The target is a DUF4810 domain-containing protein from Gammaproteobacteria.

Target sequence: MKRITLIALAISTLSGCVNVSESGYYWGDYSHSYYSYLQEPSKENISEHYEVLMSIVETSDIEKLKVPAGIYAELGYMHSKKGEYDAAIAFYNKEIELYPESTVLIGTLIKQLKEQTPTNQVTETNEQQS

Starting nanobody, numbered sequentially along its chain: QVQLQESGGGLVQPGGSLRLSCAASGFNLSQRPARWYRQAPGEEREFVAFIGPNGGITNYADSVKGRFTISRDNGKNTLYLQMNSLKPEDTAVYFCVALGRDAEYSWGQGTQVTVSS

Backbone model:
């Protein structure tokens, strides 16, 4: 008889944040850079955390591992705080693509960014009677 | 549009050196992670080297550690691969790869490196 337990374990590891477990997630120096960034969001700590986030994305792709949940979302957020809205939306879309369960939350963030564009609308007024 | 163009390939004898360049246009490499890959005839593309957005993190395939060095010159918007102590098994097309602002990977056309007596 086959062991259905393997399927359940795989599902569990794919849905969680695990360090260097058999799940295959690569986290690099995330814990340190994230904590430093939260404690003191200096220009240096922001830059260091961004480097670590990108190294997670890149190392995951190189090693053919799934990027951990939230990494693309953090990259999107960091770009949004810099006013780089096209990049923010692109990374947010990567999060949704990889973790579809995040679609409602991340989609809301994308919508909010698009609404901050002051000339985004065609004249929506039906008052063409001007 | 984002474009990557490799140069510096050629024919070299075993033990020789080459320096590959990858010129980027349409974005600034200094804010991007970048890589080198290579593909020998009949083989799949294989990872060679990685450099982070700020240059603070680098990594290499075991087969090239100690012989190859990835670097960039932000003033020239150019990525480099210094290749020393070249061996016949380093013969391949070498590709520059970068992650763009659209969160998609851009690949160069490649430059041929041939290590032969």
């Amino acid at each position: 008889m086959k062991r259905i337990t393997l399927i359940a374990l795989a599902i569990s590891t794919l849905s969680g944040c695990v360090n260097v477990s058999e799940s295959g997630y690569y986290w690099g120096d995330y814990s340190h850079s994230y904590y430093s960034y939260l404690q003191e969001p200096s220009k240096e700590n922001i830059s260091e955390h961004y480097e670590v986030l990108m190294s997670i994305v890149e190392t995951s792709d190189i090693e053919k591992l799934k990027v951990p949940a939230g990494i693309y979302a953090e990259l999107g957020y960091m770009h949004s705080k810099k006013g780089e809205y096209d990049a923010a939306i692109a990374f947010y879309n990567k999060e949704i693509e990889l973790y579809p369960e995040s679609t409602v939350l991340i989609g809301t963030l994308i919508k909010q960014l698009k609404e901050q564009t002051p000339t985004n609308q065609v004249t929506e007024t039906n008052e063409q009677q001007s | 549009q984002v474009q990557l163009q490799e140069s510096g390939g050629g024919l070299v004898q075993p033990g020789g050196s080459l320096r590959l360049s990858c010129a980027a246009s349409g974005f600034n490499l200094s804010q991007r992670p970048a890589r080198w890959y290579r593909q020998a005839p009949g083989e799949e593309r294989e990872f060679v080297a990685f450099i982070g957005p700020n240059g603070g993190i680098t990594n290499y395939a075991d087969s090239v550690k100690g012989r190859f060095t990835i670097s960039r010159d932000n003033g020239k918007n150019t990525l480099y691969l210094q290749m020393n102590s070249l061996k016949p098994e380093d013969t391949a097309v070498y590709f520059c790869v970068a992650l763009g602002r659209d969160a998609e990977y851009s690949w160069g056309q490649g430059t041929q490196v041939t290590v032969s007596s």

All structures and binding effects here are computed predictions, and experiments might show otherwise.

Which word describes the predicted effect of P33Y/N54Y on binding? Decline, and a large one. In the binder's CDR1, Tyr33 keeps proline's contacts with target Met54 and Glu58 and adds Ser55. In CDR2, however, Asn54 hydrogen-bonds to target Ser47 and Glu51, whereas Tyr54 only grazes Glu51. The binder shifts and loses packing at its Phe50 and Pro53, perhaps because one or both new rings crowd the site.

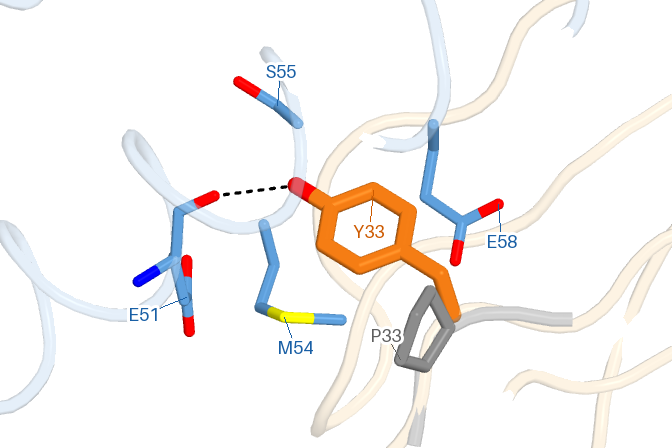
P33Y near target Glu51, Met54, Ser55 and Glu58 (blue), with the old side chain (gray) overlaid on the pose of the new one (orange). The close-ups each come from a single predicted structure, whose polar contacts are dashed; the text follows the consensus of the predictions, so the two can differ.

Could you tell me whether R35Y/G52A loses or gains affinity relative to the parent sequence? It is predicted to lose a great deal. The binder's Arg35 forms salt bridges with target Glu58 and Asp61 and lies against Ile62, while its Gly52 just brushes target Glu51. The variant cannot be placed reliably. Losing the positive charge is a plausible cause, though the alanine may contribute.

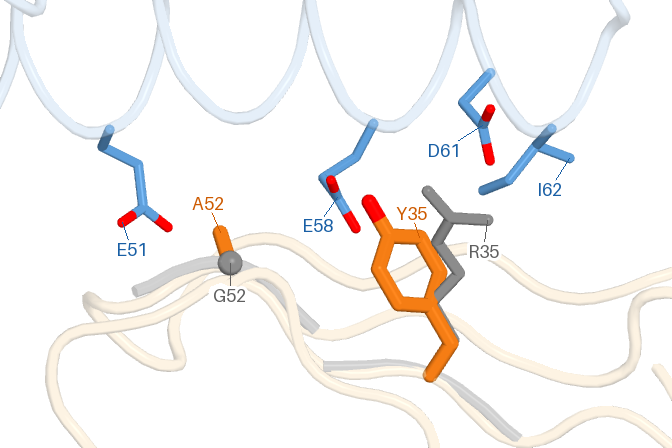
R35Y/G52A superimposed on the parent's pose, with target Glu51, Glu58, Asp61 and Ile62.

What does F50E/P53K do to the strength of the complex? Nothing notable in the prediction, so the parent sequence stays. In CDR2, Phe50 rests on target Ser55 and Glu58, and Pro53 on target Tyr50, Glu51 and Met54. The variant docks differently, with Glu50 against target Ile62 and Lys53 in a salt bridge with target Asp29. The new contacts may roughly repay the old.

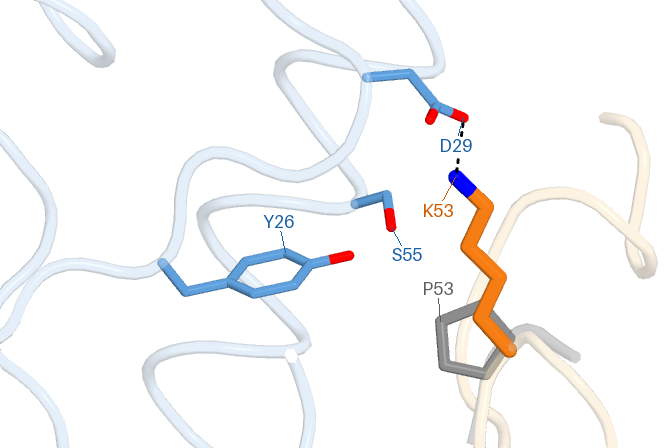
P53K with target Tyr26, Asp29 and Ser55, the parent overlaid on the new pose.

Does P53Q/D102T sacrifice binding strength? Yes, much of the predicted strength is lost. The step removes the binder's compact proline from target Tyr50, Glu51 and Met54, and replaces Asp102 in CDR3, which hardly reaches target Ala90. No dependable arrangement emerges, so contacts cannot apportion the loss.

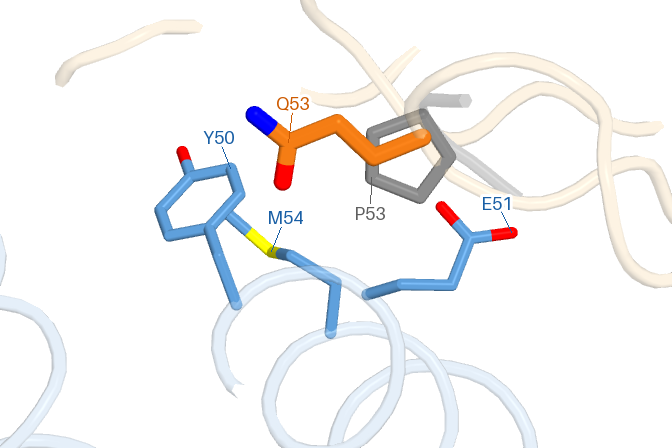
P53Q placed on the parent's pose, beside target Tyr50, Glu51 and Met54.

Is L99R favourable or unfavourable for binding? Strongly unfavourable, as modelled. Leu99 in CDR3 sits against target Met54 and Phe91, both hydrophobic. The variant has no trustworthy docking, probably because a long, charged arginine is costly to bury on this oily patch.

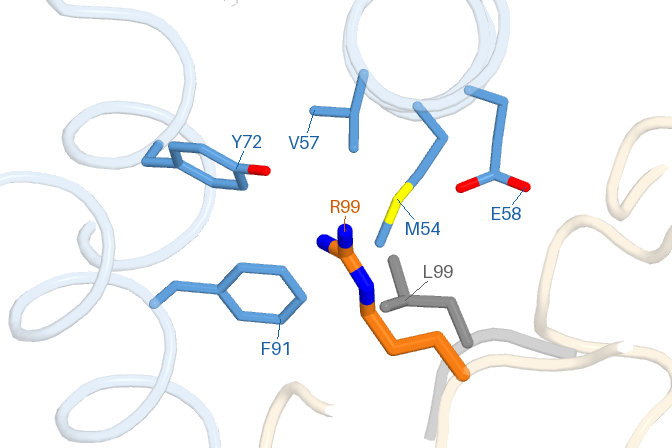
L99R on the parent's pose, among target Met54, Val57, Glu58, Tyr72 and Phe91.

What is the expected consequence of R35K for binding? Decline, a steep one. The binder's lysine keeps the salt bridge to target Glu58 but loses arginine's contacts with Asp61 and Ile62. The binder also moves, and its Pro33, Asn54 and Leu99 give up contacts. Charge alone seems insufficient: arginine's broad guanidinium group can span neighbouring carboxylates more readily than lysine's amine.

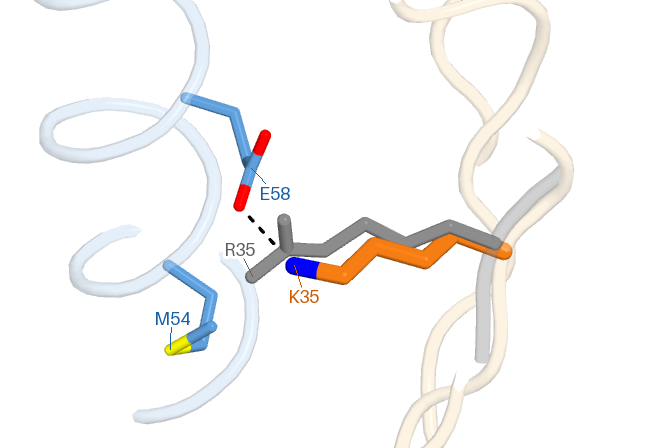
R35K with target Met54 and Glu58, the parent overlaid on the new pose.

Would you say G52L/P53F loses or gains affinity? It loses heavily in the prediction. The binder's Leu52 now meets target Phe91, and its Phe53 leaves proline's site for target Tyr72, Ala90, Phe91 and Lys94. Meanwhile the binder's Phe50 loses its packing, and its Gly56 a backbone hydrogen bond to target Glu51. The larger residues appear to draw CDR2 away from contacts that serve it better.

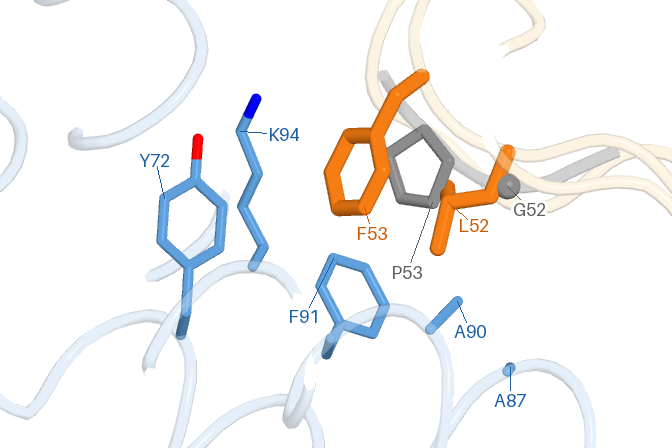
G52L/P53F with target Tyr72, Ala87, Ala90, Phe91 and Lys94, the parent overlaid on the new pose.

How does R35H/G56T affect the strength of the complex? It greatly weakens the modelled complex, leaving the binder's placement uncertain. Histidine is shorter than arginine and mostly uncharged, so it probably cannot bridge target Glu58 and Asp61. Threonine may also strain the CDR2 backbone where Gly56 bonds to target Glu51.

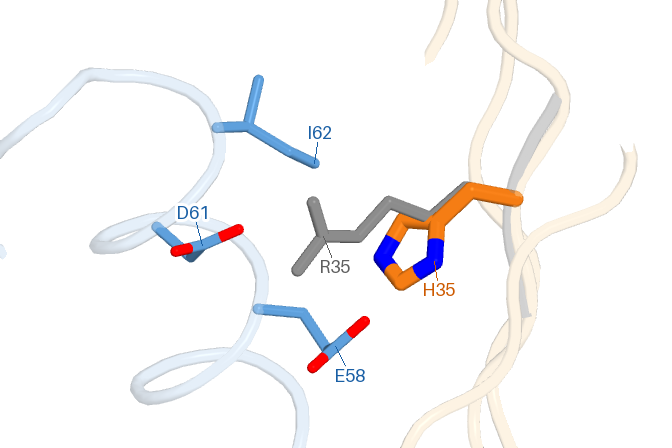
R35H superimposed on the parent's pose, with target Glu58, Asp61 and Ile62.

Does R35L give up binding strength? Yes, the computed loss is large, and no convincing pose is found. Leucine could in principle pack against target Ile62, but it offers Glu58 and Asp61 neither charge nor hydrogen bonds. This lone change suggests that hydrophobic bulk cannot stand in for the binder's Arg35.

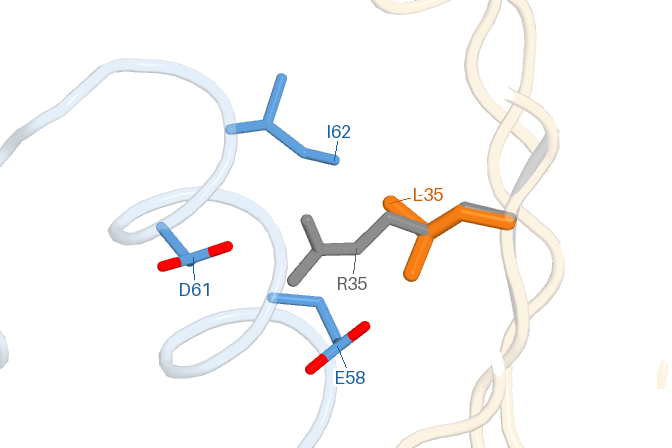
R35L on the parent's pose, facing target Glu58, Asp61 and Ile62.

Should we call R35K/I57K favourable or unfavourable? Unfavourable for predicted binding. The binder shifts, and its Lys35 again pairs only with target Glu58. In CDR2, Lys57 retains isoleucine's contacts with target Glu51 and Ser55 and adds a salt bridge to Asp29. The loss is smaller than with R35K alone, so I57K seems to compensate in part.

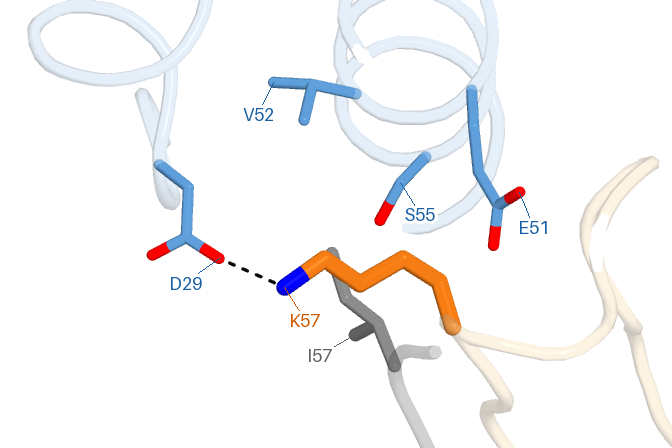
I57K with target Asp29, Glu51, Val52 and Ser55.

What verdict sums up P33T/R35E? Decline, with predicted binding far weaker and no reliable placement. The step removes the binder's proline from target Met54 and Glu58 and reverses the charge facing target Glu58 and Asp61. Repulsion between acids is a likely cause, although the threonine's share is unknown.

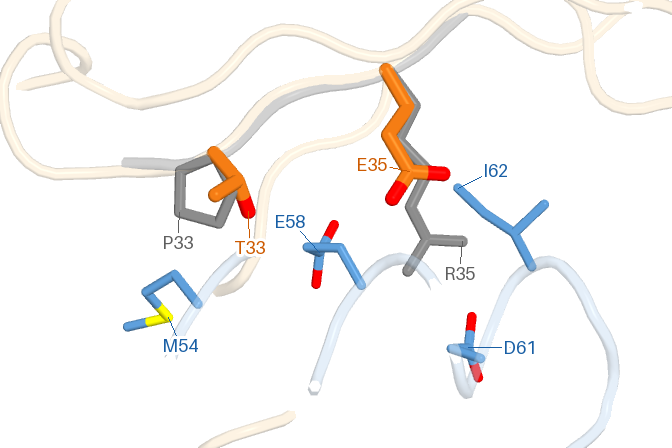
P33T/R35E on the parent's pose, with target Met54, Glu58, Asp61 and Ile62.

Can you tell me whether R101L loses or gains affinity? It gains predicted affinity, and the variant becomes the parent sequence. Arg101 in CDR3 forms a salt bridge with target Asp86, whereas Leu101 lies against target Ala87. A salt bridge can be worth little when water competes for both partners, so covering a small nonpolar surface may pay better here.

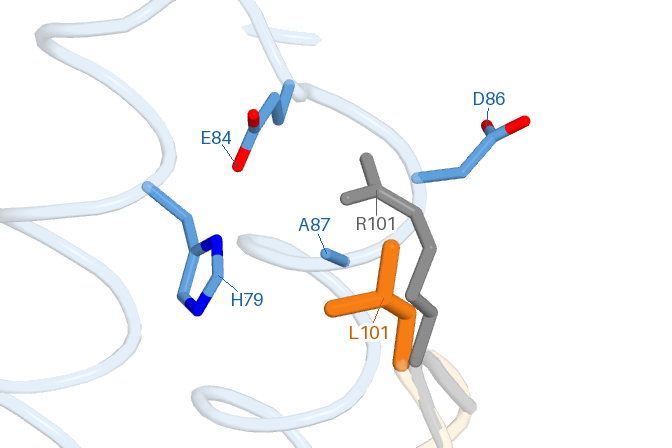
R101L with target His79, Glu84, Asp86 and Ala87.

What does P53Y do to the strength of the complex? It weakens the predicted complex and is set aside. The binder's Tyr53 still touches target Tyr50 and Glu51 but no longer Met54. Nearby, its Phe50 leaves target Ser55, and its Asn54 loses its hydrogen bonds to target Ser47. In this pose, proline's small, rigid ring probably helps keep the loop seated.

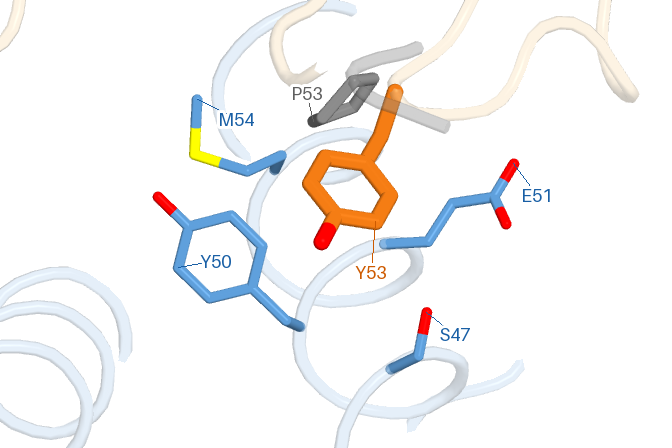
P53Y with target Ser47, Tyr50, Glu51 and Met54.

Does N54P/Y105L sacrifice binding strength? No, predicted strength improves, and both changes join R101L in the parent sequence. The binder's Pro54 gives up asparagine's hydrogen bonds and makes no lasting target contact. In CDR3, Leu105 loses tyrosine's hydrogen bond to target Glu58, but still packs against Glu58 and Asp61 and adds Val57. The binder adopts a different pose. A stiffer CDR2, better nonpolar packing or both could explain the gain.

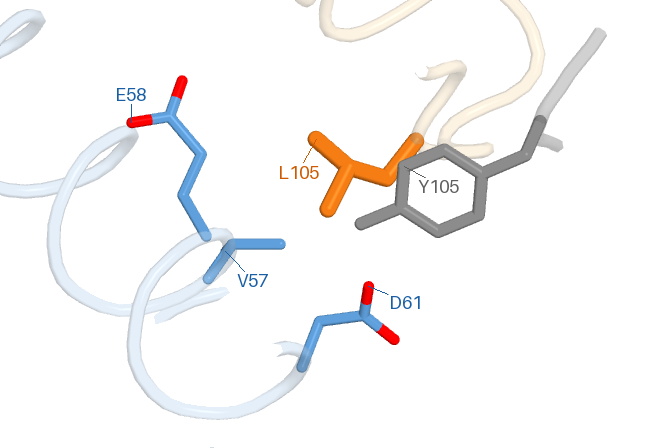
Y105L with target Val57, Glu58 and Asp61.

Is G55S/D102S favourable or unfavourable for binding? Very unfavourable in the prediction, so neither change is kept. The binder's Ser55 loses glycine's faint contact with target Lys43, while its Ser102, like the aspartate, only skims target Ala90. These contacts explain little. However, the binder's Ile57 loses its backbone hydrogen bond to target Ser47 and its packing against Glu48, which may reflect a disturbed CDR2 turn.

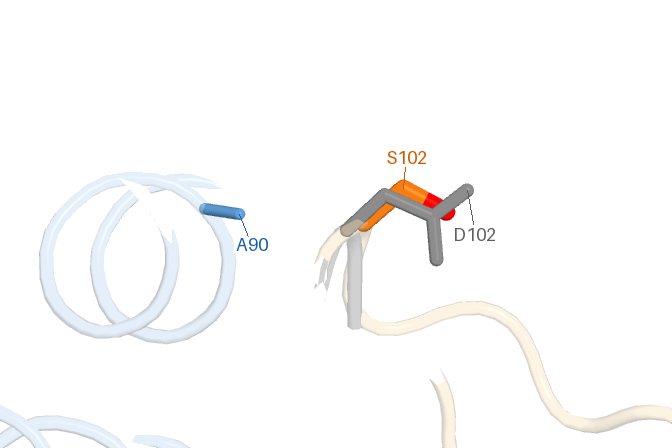
D102S beside target Ala90.

The best design overall carries N54P/R101L/Y105L. Its interface is modelled with confidence, and it is predicted to bind far better than the starting nanobody.

Final sequence: QVQLQESGGGLVQPGGSLRLSCAASGFNLSQRPARWYRQAPGEEREFVAFIGPPGGITNYADSVKGRFTISRDNGKNTLYLQMNSLKPEDTAVYFCVALGLDAELSWGQGTQVTVSS

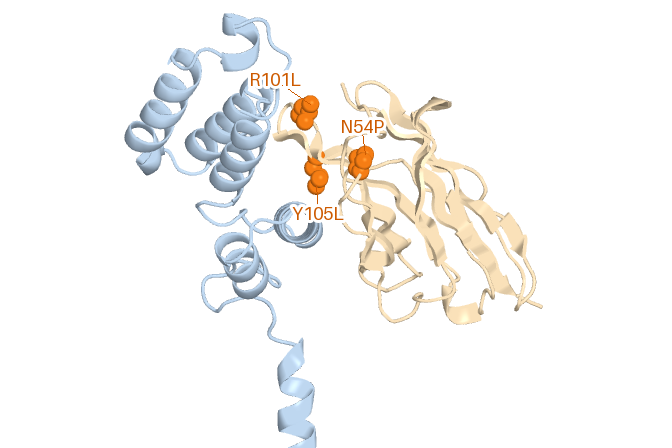
The whole final complex, with the target pale blue, the binder pale orange and the N54P/R101L/Y105L side chains as orange spheres.

What, then, does this target want from a binder? The predictions favour arginine at binder position 35, facing an acidic helix, where it finally bridges target Glu51 and Glu58. They also favour a largely nonpolar CDR3 surface: Leu99 on target Met54, Leu75 and Phe91, Leu101 on target Ala87, and Leu105 against target Val57, this last supported only together with binder Pro54. The binder's Ile57 holds CDR2 against target Ser47 and Glu48. Its Glu104 pairs with target Lys94, and its framework Tyr37 and Trp107 hydrogen-bond to target Glu58 and Asp61 respectively, though no step tests those positions.

On the binder, the predictions argue against replacing Arg35, even with lysine, putting arginine at position 99, or crowding positions 52 to 54 with bulky side chains. Gly55 and Asp102 are safest left alone, since changing them together is costly in the model despite their slight contact with the target.